An aspartate in a loop stood out at the edge of an otherwise largely hydrophobic site on the target, a DUF2288 domain-containing protein from Cellvibrionales. The binder was a nanobody (VHH). All structures and binding effects described here were inferred by computation, and none was observed experimentally.

Target sequence: MTDQQVSRQHNEGRQNEEQELIARLNGETAKIDWHDLQTHYAAGNVVGITPAADLIKVAIEFNRDNAAQIQQWLADGSLFEISDQQAQQWFNDNQQLWALVIPPFVLVQQVAQ

Starting nanobody: EVQLLESGGGEVQPGGSLRLSCAASGFMFNLYSMSWYRQAPGKQREWVSTITRGGSTDYAESVKGRFTISRDNAKNTLYLQMSSLRAEDTAVYYCAAALGGGGLVLLQGEDGLDYWGQGTLVTVKP

Folding the sequences together gives this model.
């Protein structure tokens, strides 16, 4: 087996594993009412994601524990803490969100439109 | 502004118990792995325990079975429950935070730690 053949086999295996993870995370992503997330919010485990960011990409890097990428998203505001004021507004508005559980976190993103 | 403020230190008899707290502010606490370190007089600072952002825990051999690390993400607070205390546990205890290091091995060293507290003194009487 050449070095190129071994390298290509490893890259193809990694891509297949990532595609399977993406499919699983897409299947686990649900549209949910903010009202239904109150226990998770009260526990301090909800993480906000701006509409411009890719929820699945964020979930993948949380799953991989990729600190460098997560730091970049914190620095540019793609990830945010949901303030009590925002939480009250979402409660009053019956806000719907895309939600995805990466234990112990629930990642949430406002539905576009 | 980032702050880590330890409290709960004090004097205790051998075999006693003490609970340390570390109140965090100025950063998204729930995304950080949190650690306790300690420094006895005249000695190098040593790792005591870590709890990852995912909730996995690890301990130095010298404290296993006697110390329990925990966190409360709603209160942005890290805890260390210490029991069966011994004279060699006398030290200033520090909390520390790191965004990185999903592996517990990385968090056992001081490299890669983002924030440190000022410490709280624990004295176990002879």
């Amino acid at each position: 087996m050449t070095d190129q053949q071994v390298s290509r086999q490893h890259n193809e295996g990694r891509q297949n594993e990532e595609q399977e993870l993406i499919a699983r995370l897409n299947g686990e992503t649900a549209k949910i009412d903010w009202h239904d997330l109150q226990t998770h919010y009260a526990a301090g485990n909800v993480v906000g994601i701006t509409p411009a960011a890719d929820l699945i990409k964020v979930a993948i890097e949380f799953n991989r524990d990729n600190a460098a990428q997560i730091q970049q998203w914190l620095a540019d505001g793609s990830l945010f803490e949901i303030s009590d004021q925002q939480a009250q507004q979402w409660f009053n508005d019956n806000q719907q969100l895309w939600a995805l559980v990466i234990p112990p976190f629930v990642l949430v993103q406002q539905v576009a439109q | 502004e980032v702050q880590l403020l330890e409290s709960g230190g004090g004097e205790v008899q051998p075999g006693g118990s003490l609970r340390l707290s570390c109140a965090a502010s100025g950063f998204m606490f729930n995304l950080y792995s949190m650690s306790w370190y300690r420094q006895a007089p005249g000695k190098q600072r040593e790792w005591v325990s870590t709890i990852t952002r995912g909730g996995s825990t690890d301990y130095a051999e010298s404290v296993k079975g006697r110390f329990t690390i925990s966190r409360d993400n709603a209160k942005n607070t890290l805890y260390l429950q210490m029991s069966s205390l011994r004279a060699e546990d006398t030290a200033v205890y520090y909390c520390a935070a790191a965004l990185g290091g999903g592996g517990l091995v990385l968090l056992q060293g001081e490299d890669g730690l983002d924030y440190w507290g000022q410490g709280t003194l624990v004295t176990v009487k002879p």

Residues are numbered sequentially along each chain, without an antibody numbering scheme. The target's aspartate, D65, formed a salt bridge with R53 in the binder's CDR2 and a hydrogen bond with the backbone of G102 in CDR3. In CDR1, M28 lay against target L74, F80 and E81, N30 met target G44 and F105, and L31 rested on target F62, L74 and F105. CDR3's L99 leaned on a target helix, while framework residues N73 and A74 engaged target A43 to N45.

Each variant carried one substitution and was compared with the template, the best design up to that point.

## Aspartate at 101

G101D, in CDR3, was predicted to bind better than the starting design. The glycine had only grazed target D65, whereas the aspartate hydrogen-bonded to it through its own backbone. Binder R53 gained a hydrogen bond to the backbone of target F62 and binder L99 reached target A67, although binder A74 lost its hydrogen bond to target A43. Since two carboxylates repel, the benefit may have come from a repositioned loop. This variant became the template.

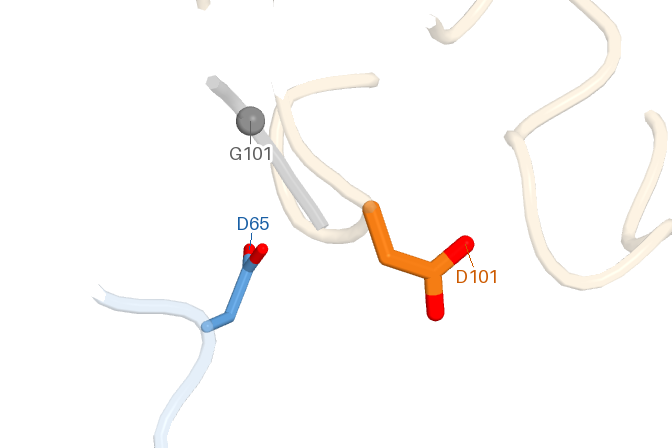
G101D beside target D65, with the old binder laid onto the new pose, the old side chain in gray, the new in orange and the target in blue. In every panel, a dashed line is a polar contact in that particular model; the text counts only contacts that most of the models share.

## Leucine at 100

Predicted affinity fell with G100L, one position earlier in CDR3. A glancing contact with target D65 gave way to packing against target A67, and binder R53 lost its hydrogen bond to target F62. The added hydrophobic contact apparently did not repay the cost of accommodating leucine, and the template kept its glycine.

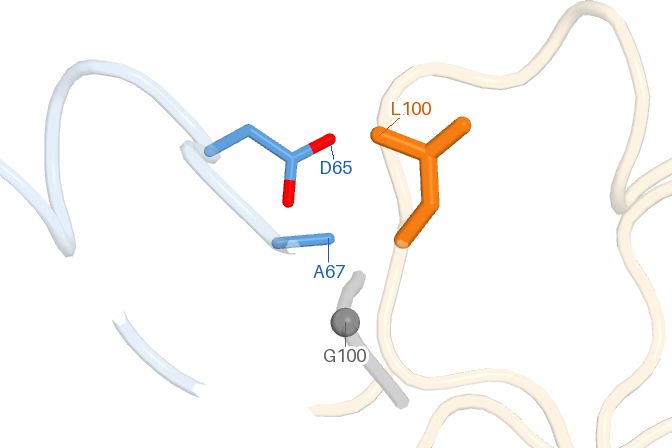
G100L with target D65 and A67.

## Phenylalanine at 53

By the model, the CDR2 variant R53F was far less likely to bind. Arginine had paired with target D65, hydrogen-bonded to the F62 backbone and lain against F105. With phenylalanine, the nanobody could not be placed reliably. An aromatic ring might suit F105, but it offers neither charge nor a hydrogen-bond donor, which probably explained the loss.

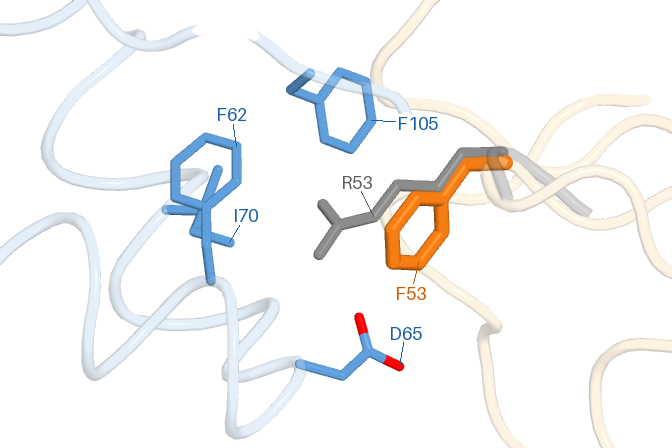
R53F among target F62, D65, I70 and F105.

## Histidine at 28

M28H, in CDR1, was predicted to bind far worse. Methionine had stretched across target L74, F80 and E81, and no dependable complex emerged without it. A rigid, polar imidazole was presumably a poor replacement for a flexible, nonpolar chain lying between a helix and a strand.

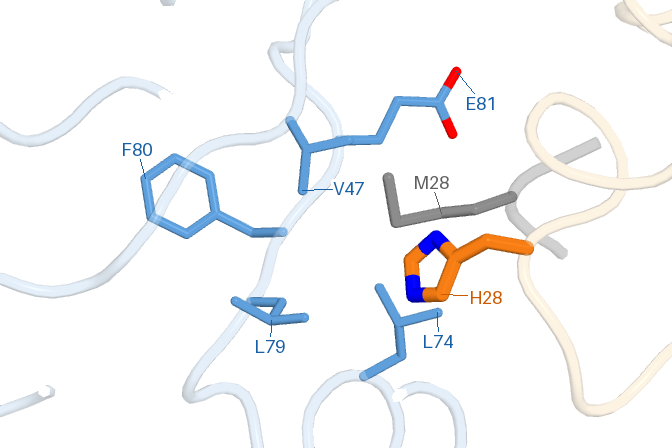
M28H near target L74, F80 and E81.

## Arginine at 101

With D101R in CDR3, predicted affinity fell sharply. The aspartate's backbone had hydrogen-bonded to target D65, while the arginine variant had no well-defined binding mode. Charge alone would have favored a cation beside D65, so the contacts left this result unexplained.

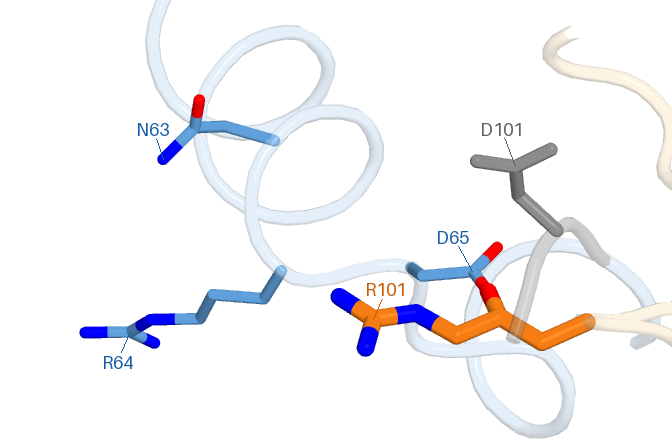
D101R beside target N63, R64 and D65.

## Lysine at 28

M28K made binding far less likely, by the model. Methionine's packing on target L74, F80 and E81 was replaced by no trustworthy arrangement. Lysine is similarly long and flexible and could in principle pair with E81, but the cost of bringing its charge against L74 and F80 may have dominated.

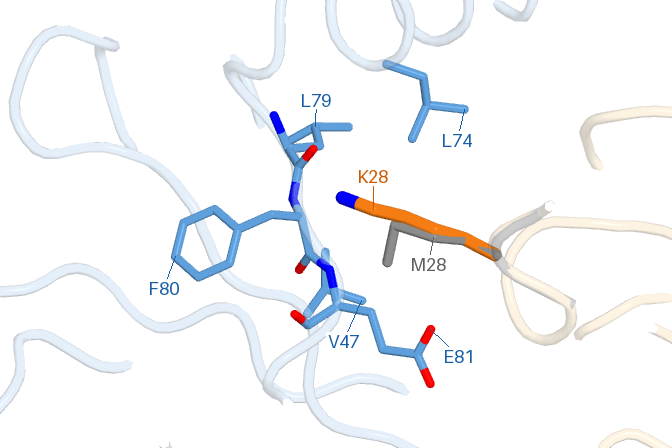
M28K, laid onto the earlier design's pose, with target L74, F80 and E81.

## Aspartate at 31

The CDR1 variant L31D was predicted to bind much worse. Leucine had nestled among target F62, L74 and F105, and with aspartate the nanobody's position became uncertain. A carboxylate there would probably have had to shed water with no polar partner in return.

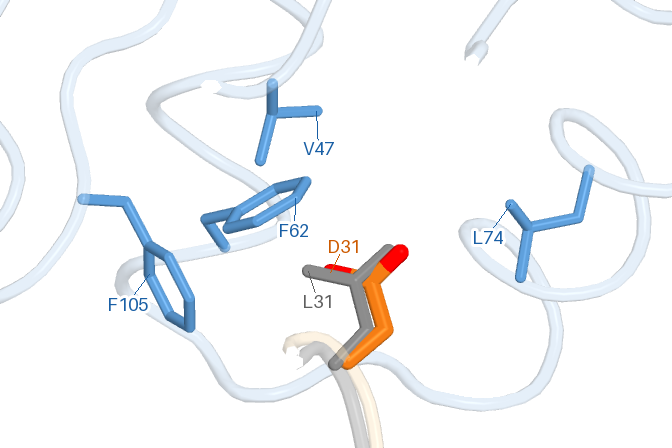
L31D, laid onto the earlier design's pose, among target V47, F62, L74 and F105.

## Aspartate at 100

Predicted affinity rose with G100D in CDR3. Where glycine had brushed target D65, aspartate rested on target A67. Binder A74 regained its backbone hydrogen bond with target A43, while binder R53 lost its bond to target F62 and binder L99 withdrew from target A67 and I70.

Leucine at 100 had also reached A67, with the opposite outcome, so that contact alone could not explain the gain. A polar side chain may have suited this position better, or the restored framework bond may have helped. The new template carried both G100D and G101D.

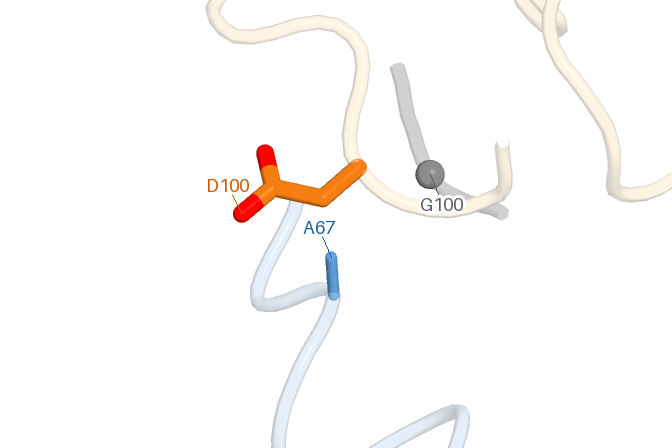
G100D beside target A67, with the old binder laid onto the new pose.

## Isoleucine at 28

M28I was far less likely to bind than the new template, by the model. Methionine had still covered target L74, F80 and E81, but isoleucine gave no credible complex. Hydrophobicity alone therefore seemed insufficient, perhaps because a shorter, β-branched chain could not follow the same surface.

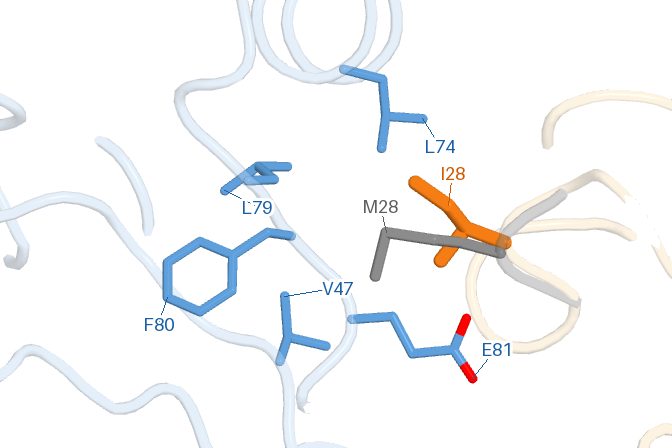
M28I, laid onto the earlier design's pose, near target L74, F80 and E81.

## Arginine at 101, beside D100

D101R, now made next to binder D100, was again predicted to bind far worse. In this template, D101 simply lay close to the like charge of target D65. Arginine might have relieved that repulsion, yet the variant could not be positioned with confidence. An effect on loop shape was possible, but the contacts gave no answer.

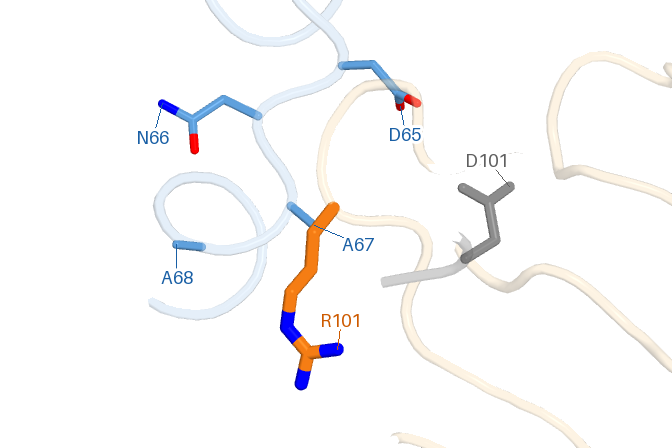
D101R, laid onto the earlier design's pose, with target D65, N66, A67 and A68.

## Phenylalanine at 99

L99F, in CDR3, brought a large fall in predicted affinity. Leucine had touched target Q71 and L74, and phenylalanine kept both while adding I70. The wider contact did not account for the loss, though a broad, flat ring may have fitted the helix less comfortably.

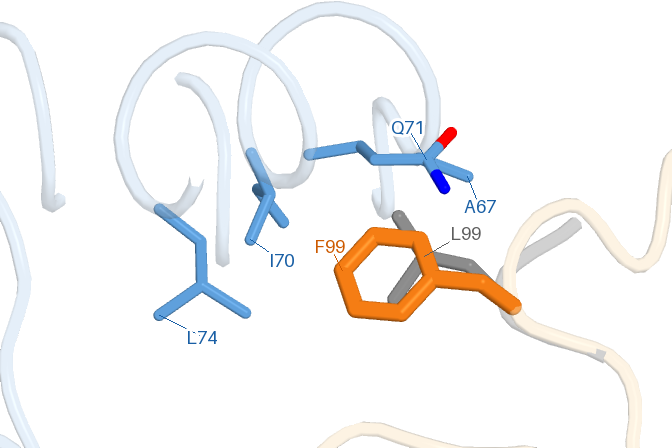
L99F against target A67, I70, Q71 and L74.

## Tyrosine at 28

By the model, M28Y was much less likely to bind. No reliable geometry replaced methionine's fit against target L74, F80 and E81. Tyrosine, histidine, lysine and isoleucine had all fared alike, suggesting that this spot needed a chain at once slender, flexible and uncharged.

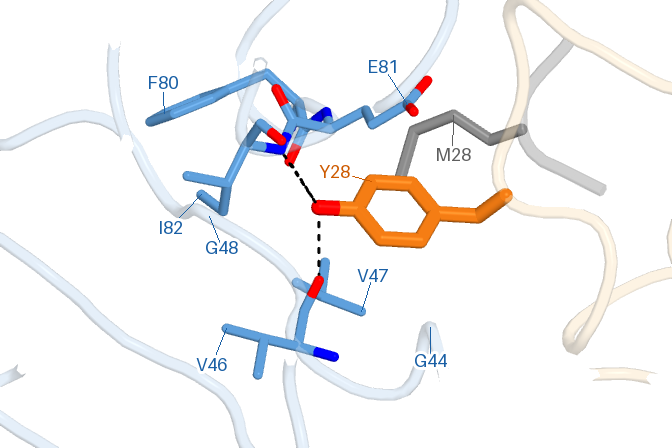
M28Y with target residues including G44, V47, F80 and E81.

## Isoleucine at 99

L99I was predicted to bind far worse. Leucine had lain on target Q71 and L74, whereas its isomer left the binding mode unresolved. Because only the branch point had moved, this result and that of L99F pointed to a requirement for shape beyond hydrophobicity.

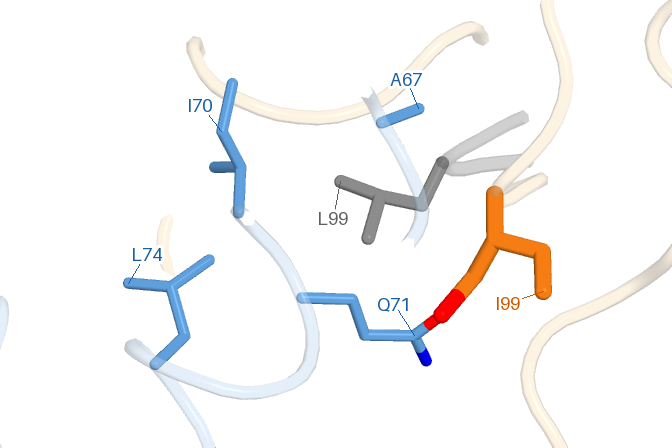
L99I with target A67, I70, Q71 and L74.

## Proline at 53

Predicted affinity fell steeply with R53P. The salt bridge to target D65 disappeared, and packing on target F105 dwindled to faint contact with P104 and F105. Binder N73 and A74 lost their hydrogen bonds and binder D100 left target A67, although binder M28 picked up target V47. Removing arginine while constraining the CDR2 backbone seemed to unsettle much of the interface.

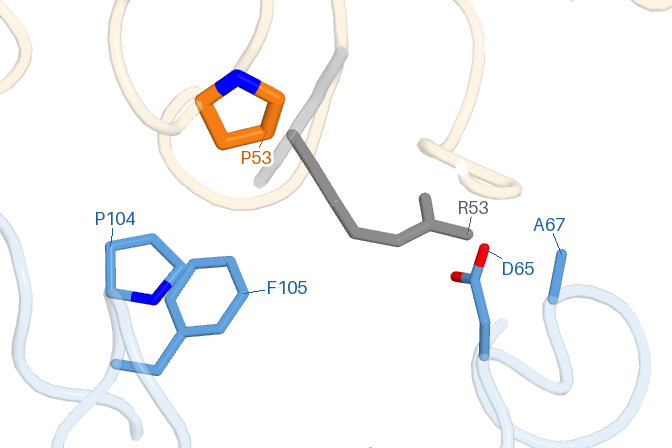
R53P near target D65, A67, P104 and F105.

## Lysine at 30

N30K, in CDR1, was predicted to bind better. Asparagine had hydrogen-bonded to the backbone of target G44 and touched F105. Lysine kept both interactions, and added packing on target G44, a hydrogen bond to the V46 backbone and a salt bridge with E81. Its longer chain plausibly delivered a positive charge to a cluster of oxygen atoms that asparagine could not fully reach. N30K joined the two aspartates in the template.

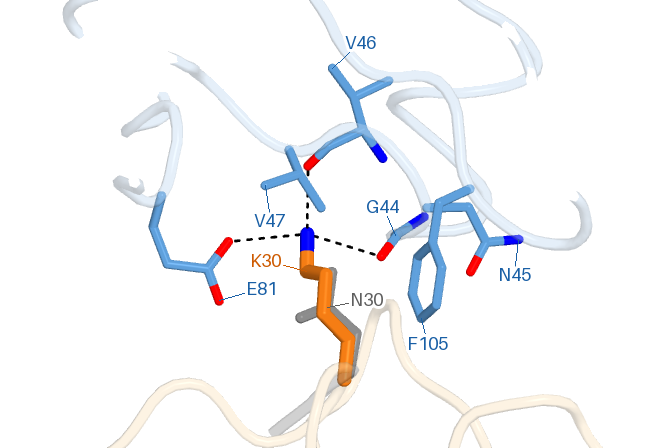
N30K among target G44, V46, E81 and F105.

## Proline at 53, with K30

On the template containing K30, R53P was still far less likely to bind, by the model. Arginine had held target D65 and F105, and this time proline yielded no convincing placement at all. The new salt bridge in CDR1 apparently could not stand in for arginine's contacts.

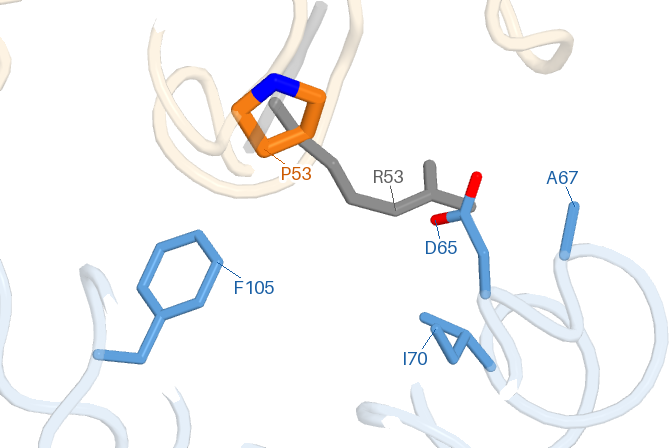
R53P, laid onto the earlier design's pose, with target D65, A67, I70 and F105.

## Phenylalanine at 31

With L31F, predicted affinity fell a long way. The ring retained leucine's contacts with target F62, L74 and F105 and also reached V47. However, binder K30 no longer packed against target G44, nor binder L99 against target L74. The extra bulk may have displaced these neighbors.

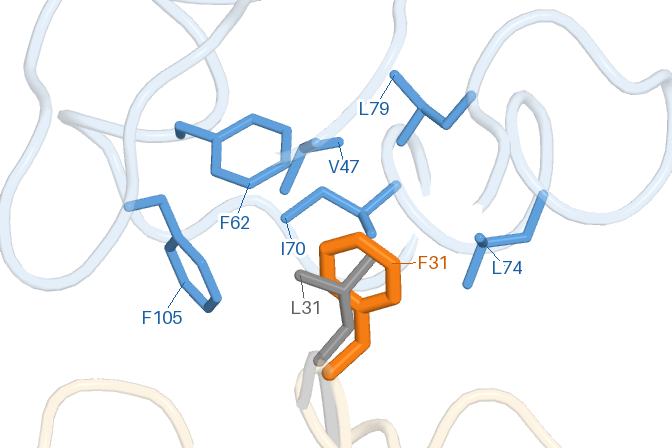
L31F among target V47, F62, L74 and F105.

## Valine at 31

L31V left predicted affinity about unchanged. Valine met the same target residues as leucine, F62, L74 and F105, while binder M28 gained contact with target L79 and binder K30 with target V47. The pocket seemed to tolerate a smaller aliphatic group far better than a ring or a charge. The template kept leucine.

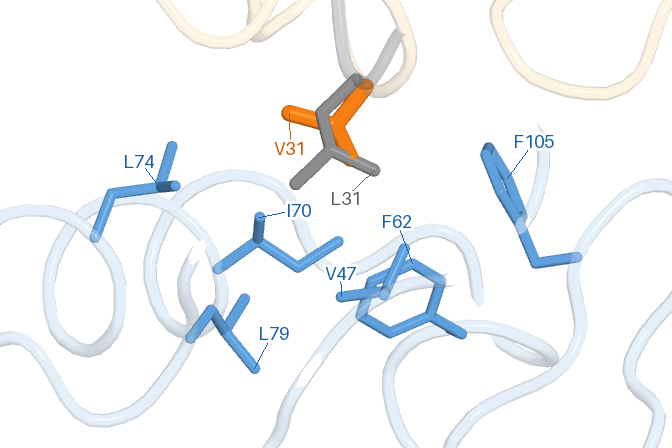
L31V among target V47, F62, L74, L79 and F105.

## The resulting design

The best design combined N30K, G100D and G101D. It was predicted to bind far better than the starting nanobody, with moderate confidence in the modelled interface.

Final nanobody: EVQLLESGGGEVQPGGSLRLSCAASGFMFKLYSMSWYRQAPGKQREWVSTITRGGSTDYAESVKGRFTISRDNAKNTLYLQMSSLRAEDTAVYYCAAALDDGGLVLLQGEDGLDYWGQGTLVTVKP

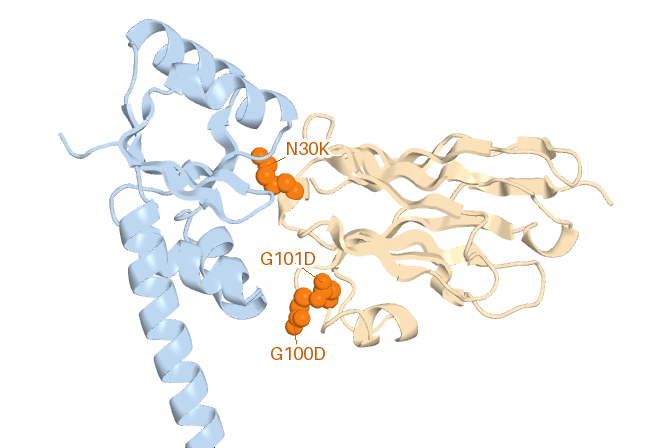
The whole final complex, with the target in pale blue, the binder in pale orange and the side chains introduced by N30K, G100D and G101D as orange spheres.

## What the target asked of a binder

The predictions favored closely fitted nonpolar side chains converging on target L74: methionine at binder position 28, leucine or valine at 31, and leucine at 99. Two long cations flanked them, each lying against target F105, with binder K30 reaching target E81 and the G44 and V46 backbone, and binder R53 pairing with target D65. Framework N73 and A74 added hydrogen bonds, though neither was varied. Aspartate was preferred at binder positions 100 and 101, for reasons the contacts did not settle.

The predictions argued against aromatic rings at 28, 31, 53 and 99, isoleucine at 28 or 99, charges in the hydrophobic patch, proline at 53 and leucine at 100. They also disfavored arginine at 101 despite the nearby target D65, so closeness to an opposite charge was not in itself a reason to choose a side chain.